Scientist: The target is a type II toxin-antitoxin system VapC family toxin from Saccharibacillus brassicae.

Target sequence: MGRNFIFGRSGILIRPYQKDAGGVGLNYLFDTNAAIELSKVYKEPYENEVQSLFGKLLVQGSLVFYSVITQAEFLSGKSKVNNIDFVNYFELEEAEEFLSVTPIIAKTAGNLRDKLSTMDQPIKIKMPDALILATAITHDLVLVTADADFRFSKILGVETFIFKPAAGIEGI

Starting binder: SQEEEDRVLLAEVRGLIAEAIATLGEVNGMLDALAGDEEAAETIKELKERARNLIRKIFDLMVKKQRTRERIAAAEAARQ

Backbone model:
Amino acid sequence: MGRNFIFGRSGILIRPYQKDAGGVGLNYLFDTNAAIELSKVYKEPYENEVQSLFGKLLVQGSLVFYSVITQAEFLSGKSKVNNIDFVNYFELEEAEEFLSVTPIIAKTAGNLRDKLSTMDQPIKIKMPDALILATAITHDLVLVTADADFRFSKILGVETFIFKPAAGIEGI
Amino acid sequence: SQEEEDRVLLAEVRGLIAEAIATLGEVNGMLDALAGDEEAAETIKELKERARNLIRKIFDLMVKKQRTRERIAAAEAARQ
Repeated sequence: MGRNFIFGRSGILIRPYQKDAGGVGLNYLFDTNAAIELSKVYKEPYENEVQSLFGKLLVQGSLVFYSVITQAEFLSGKSKVNNIDFVNYFELEEAEEFLSVTPIIAKTAGNLRDKLSTMDQPIKIKMPDALILATAITHDLVLVTADADFRFSKILGVETFIFKPAAGIEGI
Repeated sequence: SQEEEDRVLLAEVRGLIAEAIATLGEVNGMLDALAGDEEAAETIKELKERARNLIRKIFDLMVKKQRTRERIAAAEAARQ
């Protein structure tokens, strides 16, 4: 039973959404671009696919997760984030929404890079991307990303939601 | 005790999150009903802004929830 996300302490056992027998409920992994898009503040009417998606997921009871890699990347740009509530959120150390890179995930990431590199049409991906995909595979999560290069993820059995970032915030 | 106060606070914060999510569901329902209504542009803009503010508030509450959980966990560990 050690497959659940345990952040070092026995009193902090984290169980991802796995409650539905038959496995039809969907949970989501937001990558760094999705997290940034979610955090944006706009002055004008806009279509923000990620905020709309997040709101619908909250209402229907779906869970949204982030890799610790996304946590690190988001915080590396925190000086440019306009909403302190999101910075405070990504600063949390033991929130169950932040999925660790476990040995199982690391193994999966290495294996999927090798698999992609040996295809008839080889696909070369950076290790952070491989770790994100491995996280999605391991936790049975739908990957939310602005990166259209993730279309190949269907070959790996990873469902994706690819969004287009909202128009920039002109006139701030 | 402080731990008892934190347990009450945790329940309250969880309730506030549930209320904010329920309100967001109502706002989303209104947006769905108004989709494609050209005469509702100002109302749609206002509802989208309200949805964004609700999401921001939910993140603020999630931080409070997590910090309260951590205080309770630390108090429990100290009793061991």

Colleague: All the structures and outcomes here are computed, with nothing measured.

Scientist: The first variant pairs K48W and E49Y in the binder's second helix. True or false: they are predicted to favor binding, relative to the starting design as our reference.

Colleague: False; predicted binding is about the same. Binder Lys48 forms a salt bridge with target Glu47, while Glu49 only grazes target Tyr42. The new tryptophan lies along the target's loop from Pro45 to Asn48, and the tyrosine meets Pro45. The added aromatic contact may just offset losing the salt bridge and binder Arg52's contact with target Gln51. Neither swap is kept.

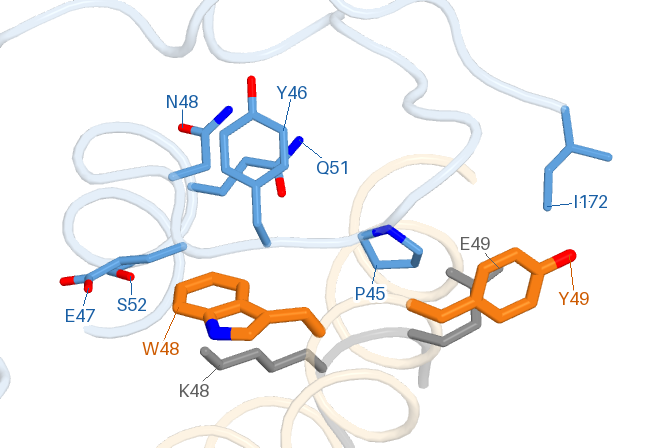
K48W and E49Y beside target Pro45, Tyr46, Glu47 and Asn48, with old side chains in gray, new ones in orange and target residues in blue. In every panel, a dashed line is a polar contact in that particular model; the text goes by what most predictions agree on, which may be fewer bonds.

Scientist: Is G25I, in the first helix, a predicted upgrade or downgrade?

Colleague: A downgrade. Binder Gly25 hardly reaches target Val59, and isoleucine rests against it, but the binder settles differently. It gains contacts at target Val41 and Glu44 while losing those from its Ile21 to Val59, Lys45 to Pro45 and Lys48 to Glu47. There may be too little room for a branched side chain, so glycine stays.

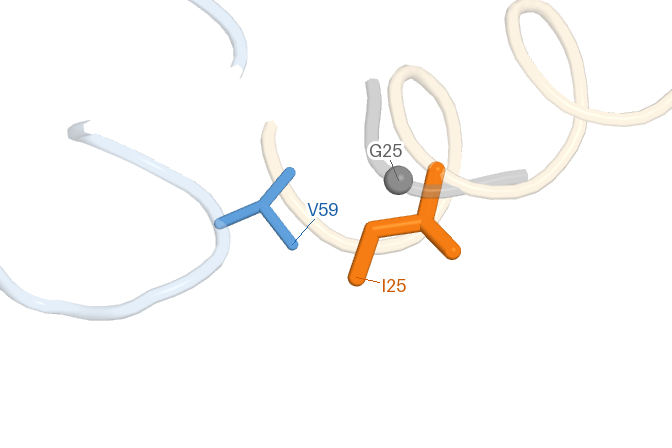
G25I next to target Val59.

Scientist: Would R56A, in the second helix, hurt the binder's modelled grip?

Colleague: No, it should improve it. Binder Arg56 lies against target Asn83, whereas alanine only brushes Asn83 and Asp85, and binder Arg52 loses target Gln51. Those contacts don't explain the gain. Perhaps a small, helix-favoring residue fits more easily than a long, flexible one. This variant becomes the reference.

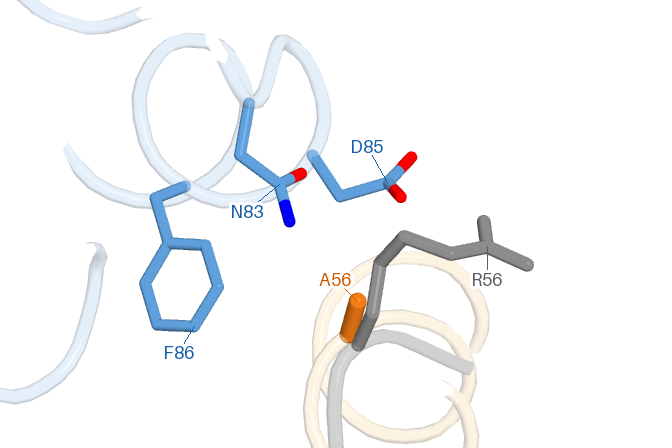
R56A near target Asn83, Asp85 and Phe86.

Scientist: Choose a label for the predicted effect of N28V, in the first helix: beneficial, detrimental or neutral.

Colleague: Detrimental, by a wide margin. Binder Asn28 sits lightly against target Gly55, Lys56 and Val59. Valine makes firmer contact with Lys56 alone, and binder Ile21 loses target Val59. A short, branched side chain with no polar tip may suit this spot poorly. We keep Asn28.

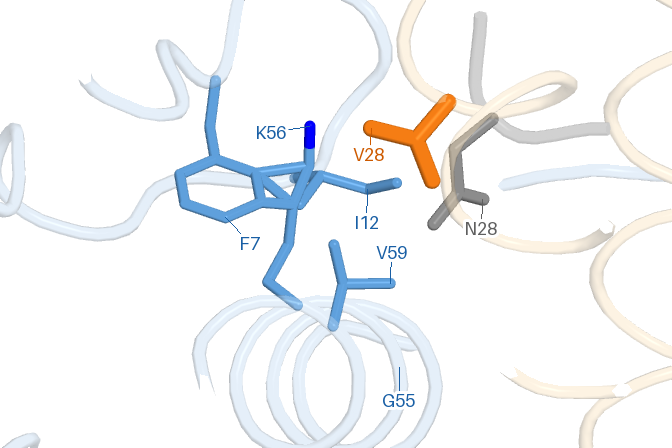
N28V beside target Gly55, Lys56 and Val59.

Scientist: Does V63A, in the second helix, make a better binder in the predictions?

Colleague: No, a much worse one. Binder Val63 nestles among target Asn88, Tyr89 and Leu92, while alanine scarcely reaches the latter two. The binder moves, and its Ile21 loses target Val59. Valine's methyl groups probably fill a hydrophobic space that helps seat the helix, so it stays.

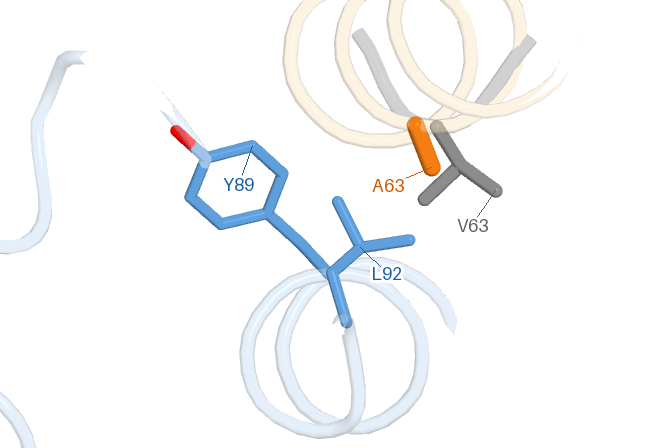
V63A by target Tyr89 and Leu92, with the old binder laid onto the new pose.

Scientist: True or false: I21S, in the first helix, is expected to favor binding.

Colleague: False; it is expected to disfavor binding strongly. Binder Ile21 covers target Leu58 and Val59, a hydrophobic patch on a helix. Serine makes only faint contact with them, and the binder repositions. It is likely too small and polar to bury that patch. The reference stands.

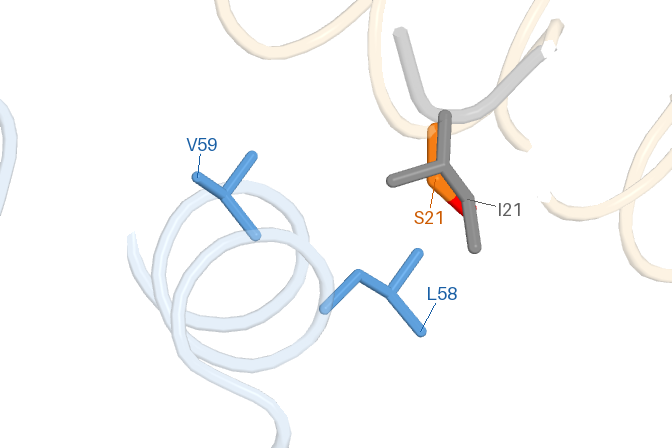
I21S facing target Leu58 and Val59.

Scientist: And E12R with I21Y, both in the first helix: upgrade or downgrade?

Colleague: A large predicted downgrade. Binder position 12 has no consistent target contact as either glutamate or arginine. Tyr21 keeps target Leu58 but gives up Val59, the binder shifts, and its Ile58 comes away from target Leu58. I suspect the ring fits less well than isoleucine, though the charge reversal could contribute. Both swaps are dropped.

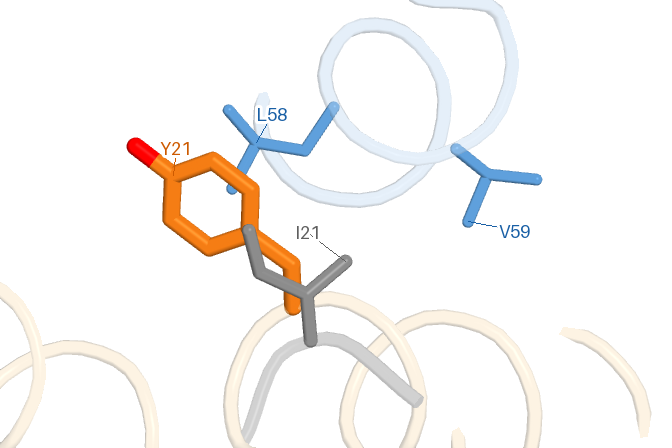
I21Y against target Leu58 and Val59.

Scientist: Would L24M in the first helix, together with D60P in the second, hurt the grip?

Colleague: No, it is predicted to improve. Binder Leu24 contacts target Gly55, and methionine reaches Val59 as well. Binder Asp60 sits close to target Asp85, negative beside negative; proline keeps the contact without the repulsion, although it can strain a helix. The binder resettles, and its Arg52 hydrogen bonds to the backbone of target Val41, while its Ile21 loses target Val59 and its Ile58 loses target Leu58. Either swap could be responsible, and both enter the reference.

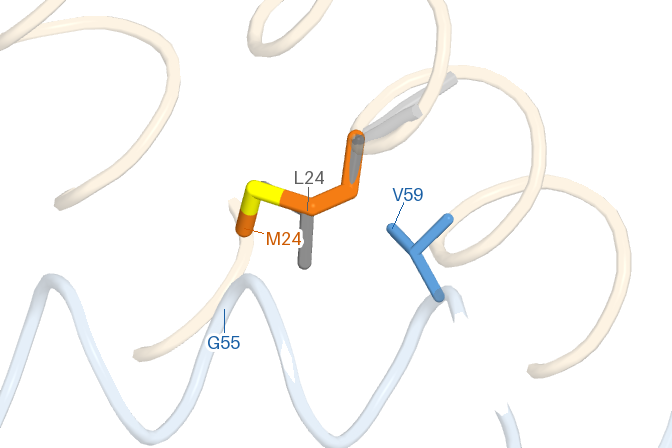
L24M by target Gly55 and Val59, with the old binder laid onto the new pose.

Scientist: Is K65R, in the second helix, beneficial, detrimental or neutral?

Colleague: Neutral, by prediction. Binder Lys65 just skims target Arg3, and arginine finds no lasting partner. The charge is unchanged and the position seems peripheral, so lysine remains.

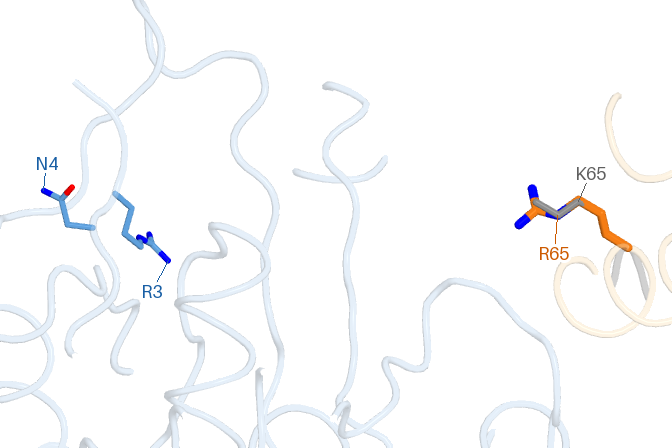
K65R near target Arg3 and Asn4.

Scientist: Does K45V, earlier in that helix, make a better binder?

Colleague: No, the modelled binding is essentially no different. Binder Lys45 is in slight contact with target Tyr46, and valine leans on Pro45 instead. A small hydrophobic contact on this loop apparently adds little, and the swap is left out.

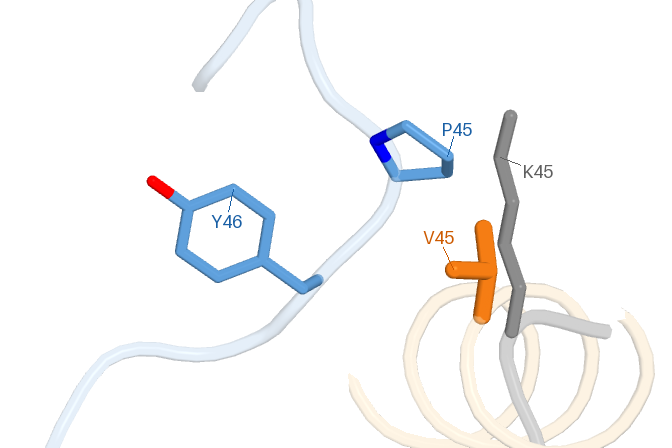
K45V beside target Pro45 and Tyr46.

Scientist: True or false: N28Q, in the first helix, would favor predicted binding.

Colleague: True. Where binder Asn28 only brushes the target, glutamine lies against Lys56 and Val59 and hydrogen bonds to the backbone of Gly55. Its extra methylene probably brings the amide within reach, offering a bond that valine's side chain cannot make. The gain comes despite losing the salt bridge from binder Lys48 to target Glu47. This is the new reference.

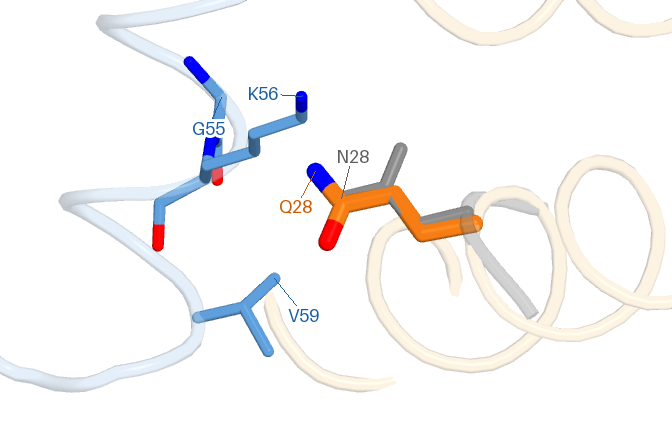
N28Q with target Gly55, Lys56 and Val59.

Scientist: Is R67L, in the second helix, an upgrade or a downgrade?

Colleague: Neither; it is a sideways move in predicted binding. Binder Arg67 grazes target Asn88 and Leu92, and leucine settles against Leu92. That is a natural hydrophobic pairing, but perhaps too near the interface's edge to matter. Arg67 stays.

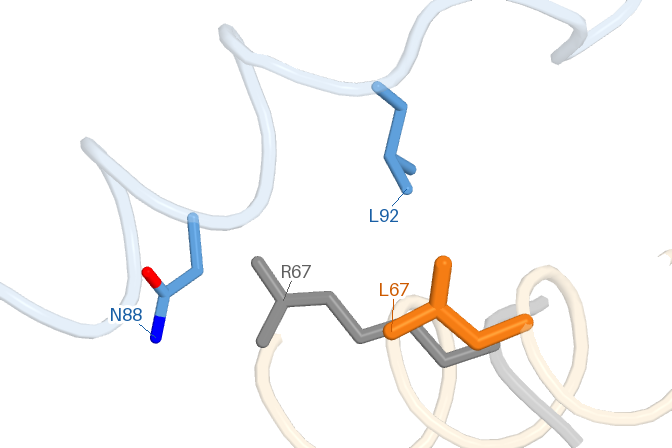
R67L near target Asn88 and Leu92.

Scientist: Would M24F, in the first helix, hurt the grip?

Colleague: Yes, it is expected to weaken binding. Binder Met24 spans target Gly55 and Val59, while phenylalanine holds only Gly55. Binder Ile58 regains target Leu58, but binder Gln28 loses its hydrogen bond to Gly55. The rigid ring may disturb a fit that flexible methionine allows, so we keep Met24.

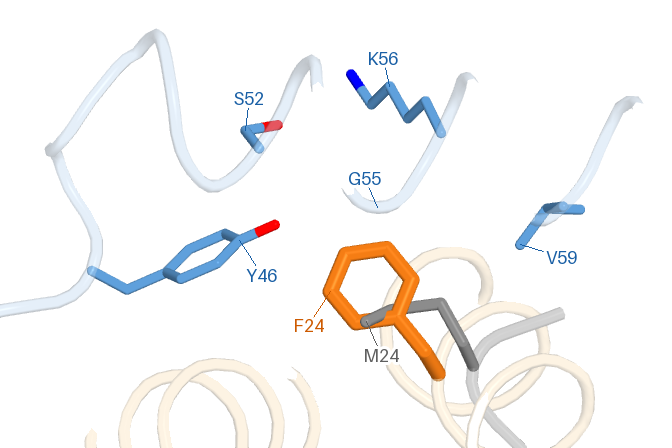
M24F among target Ser52, Gly55, Lys56 and Val59.

Scientist: Which label fits M24Q in the first helix plus F59L in the second?

Colleague: Strongly detrimental to predicted binding. Binder Gln24 retains target Val59 but loses Gly55. Binder Phe59 sits among target Leu38, Phe54, Phe86 and Tyr89, and leucine reaches only the phenylalanines. Binder Ala56 also loses the contact it has by now with target Val41. An underfilled aromatic pocket and a more polar position 24 could both cost something, and this variant can't separate them. Neither is kept.

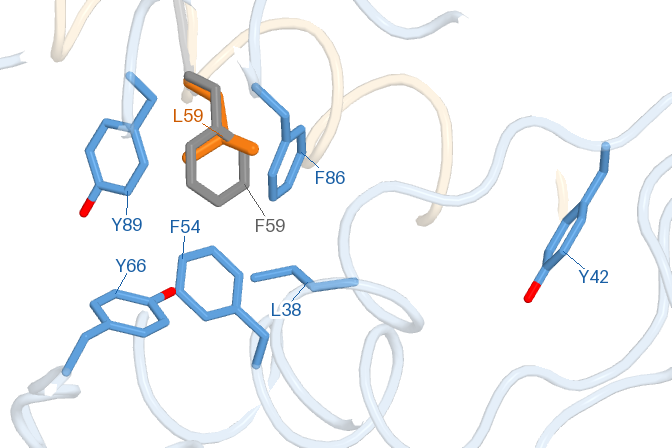
F59L amid target Leu38, Phe54, Phe86 and Tyr89.

Scientist: Does I55Y, in the second helix, make a better binder?

Colleague: No, a far worse one in the predictions. Binder Ile55 fits against target Val41, Gln51 and Phe54. Tyrosine trades Val41 for Leu38, even hydrogen bonding to its backbone, but the binder is displaced. Although its Ile58 regains target Leu58, its Arg52 and Ala56 lose their close fit with target Val41, and Ala56 loses Tyr42 too. The larger ring probably pushes the helix off that surface, so Ile55 stays.

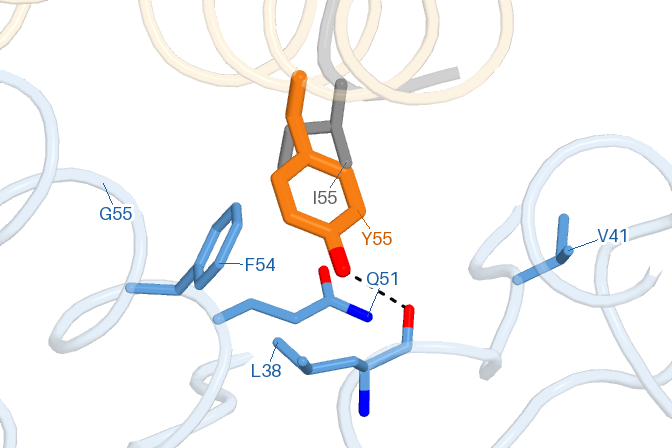
I55Y among target Leu38, Val41, Gln51 and Phe54.

Scientist: Which design comes out best overall?

Colleague: The one carrying R56A, L24M, D60P and N28Q. Its predicted binding is far better than the starting design's, and its interface is modelled with confidence.

Final binder: SQEEEDRVLLAEVRGLIAEAIATMGEVQGMLDALAGDEEAAETIKELKERARNLIAKIFPLMVKKQRTRERIAAAEAARQ

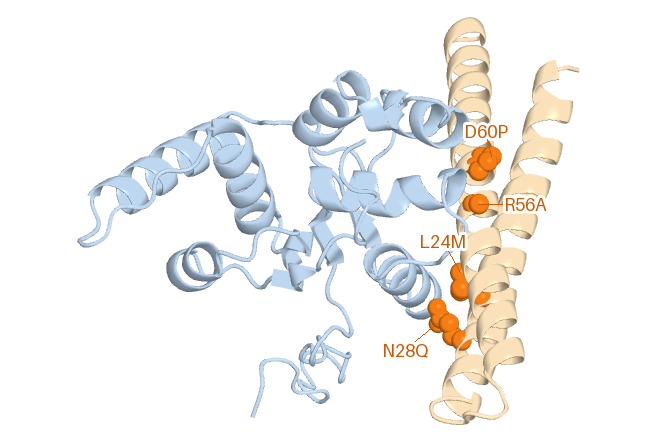
The whole final complex, with the target in pale blue, the binder in pale orange and side chains that differ from the start as orange spheres.

Scientist: So what does this target want from a binder?

Colleague: The predictions favor closely fitted hydrophobic side chains on both binder helices. On the first, Ile21 covers target Leu58 and Val59, flexible Met24 spans target Gly55 and Val59, and Gln28 has the length and polar tip to bond to Gly55's backbone. Position 25 does better as glycine than as isoleucine.

On the binder's second helix, they favor compact, branched Ile55 against target Val41 and Phe54, and Val63 against target Tyr89 and Leu92. Phe59 fills the aromatic pocket between them, though it is changed only alongside another swap. Small Ala56 ends up close to target Val41 and Tyr42, with binder Arg52 bonding to the backbone of target Glu44. An uncharged residue opposite target Asp85 looks sensible, but Pro60 shares its gain with Met24.

The predictions argue against cutting binder Ile21 down to serine or Val63 to alanine, putting valine at 28, or placing rings at 24, 55 and probably 21. Extra hydrophobic contact at binder positions 45, 48, 49 and 67 brings little, so the design they favor is one that fits the central hydrophobic surface without crowding it.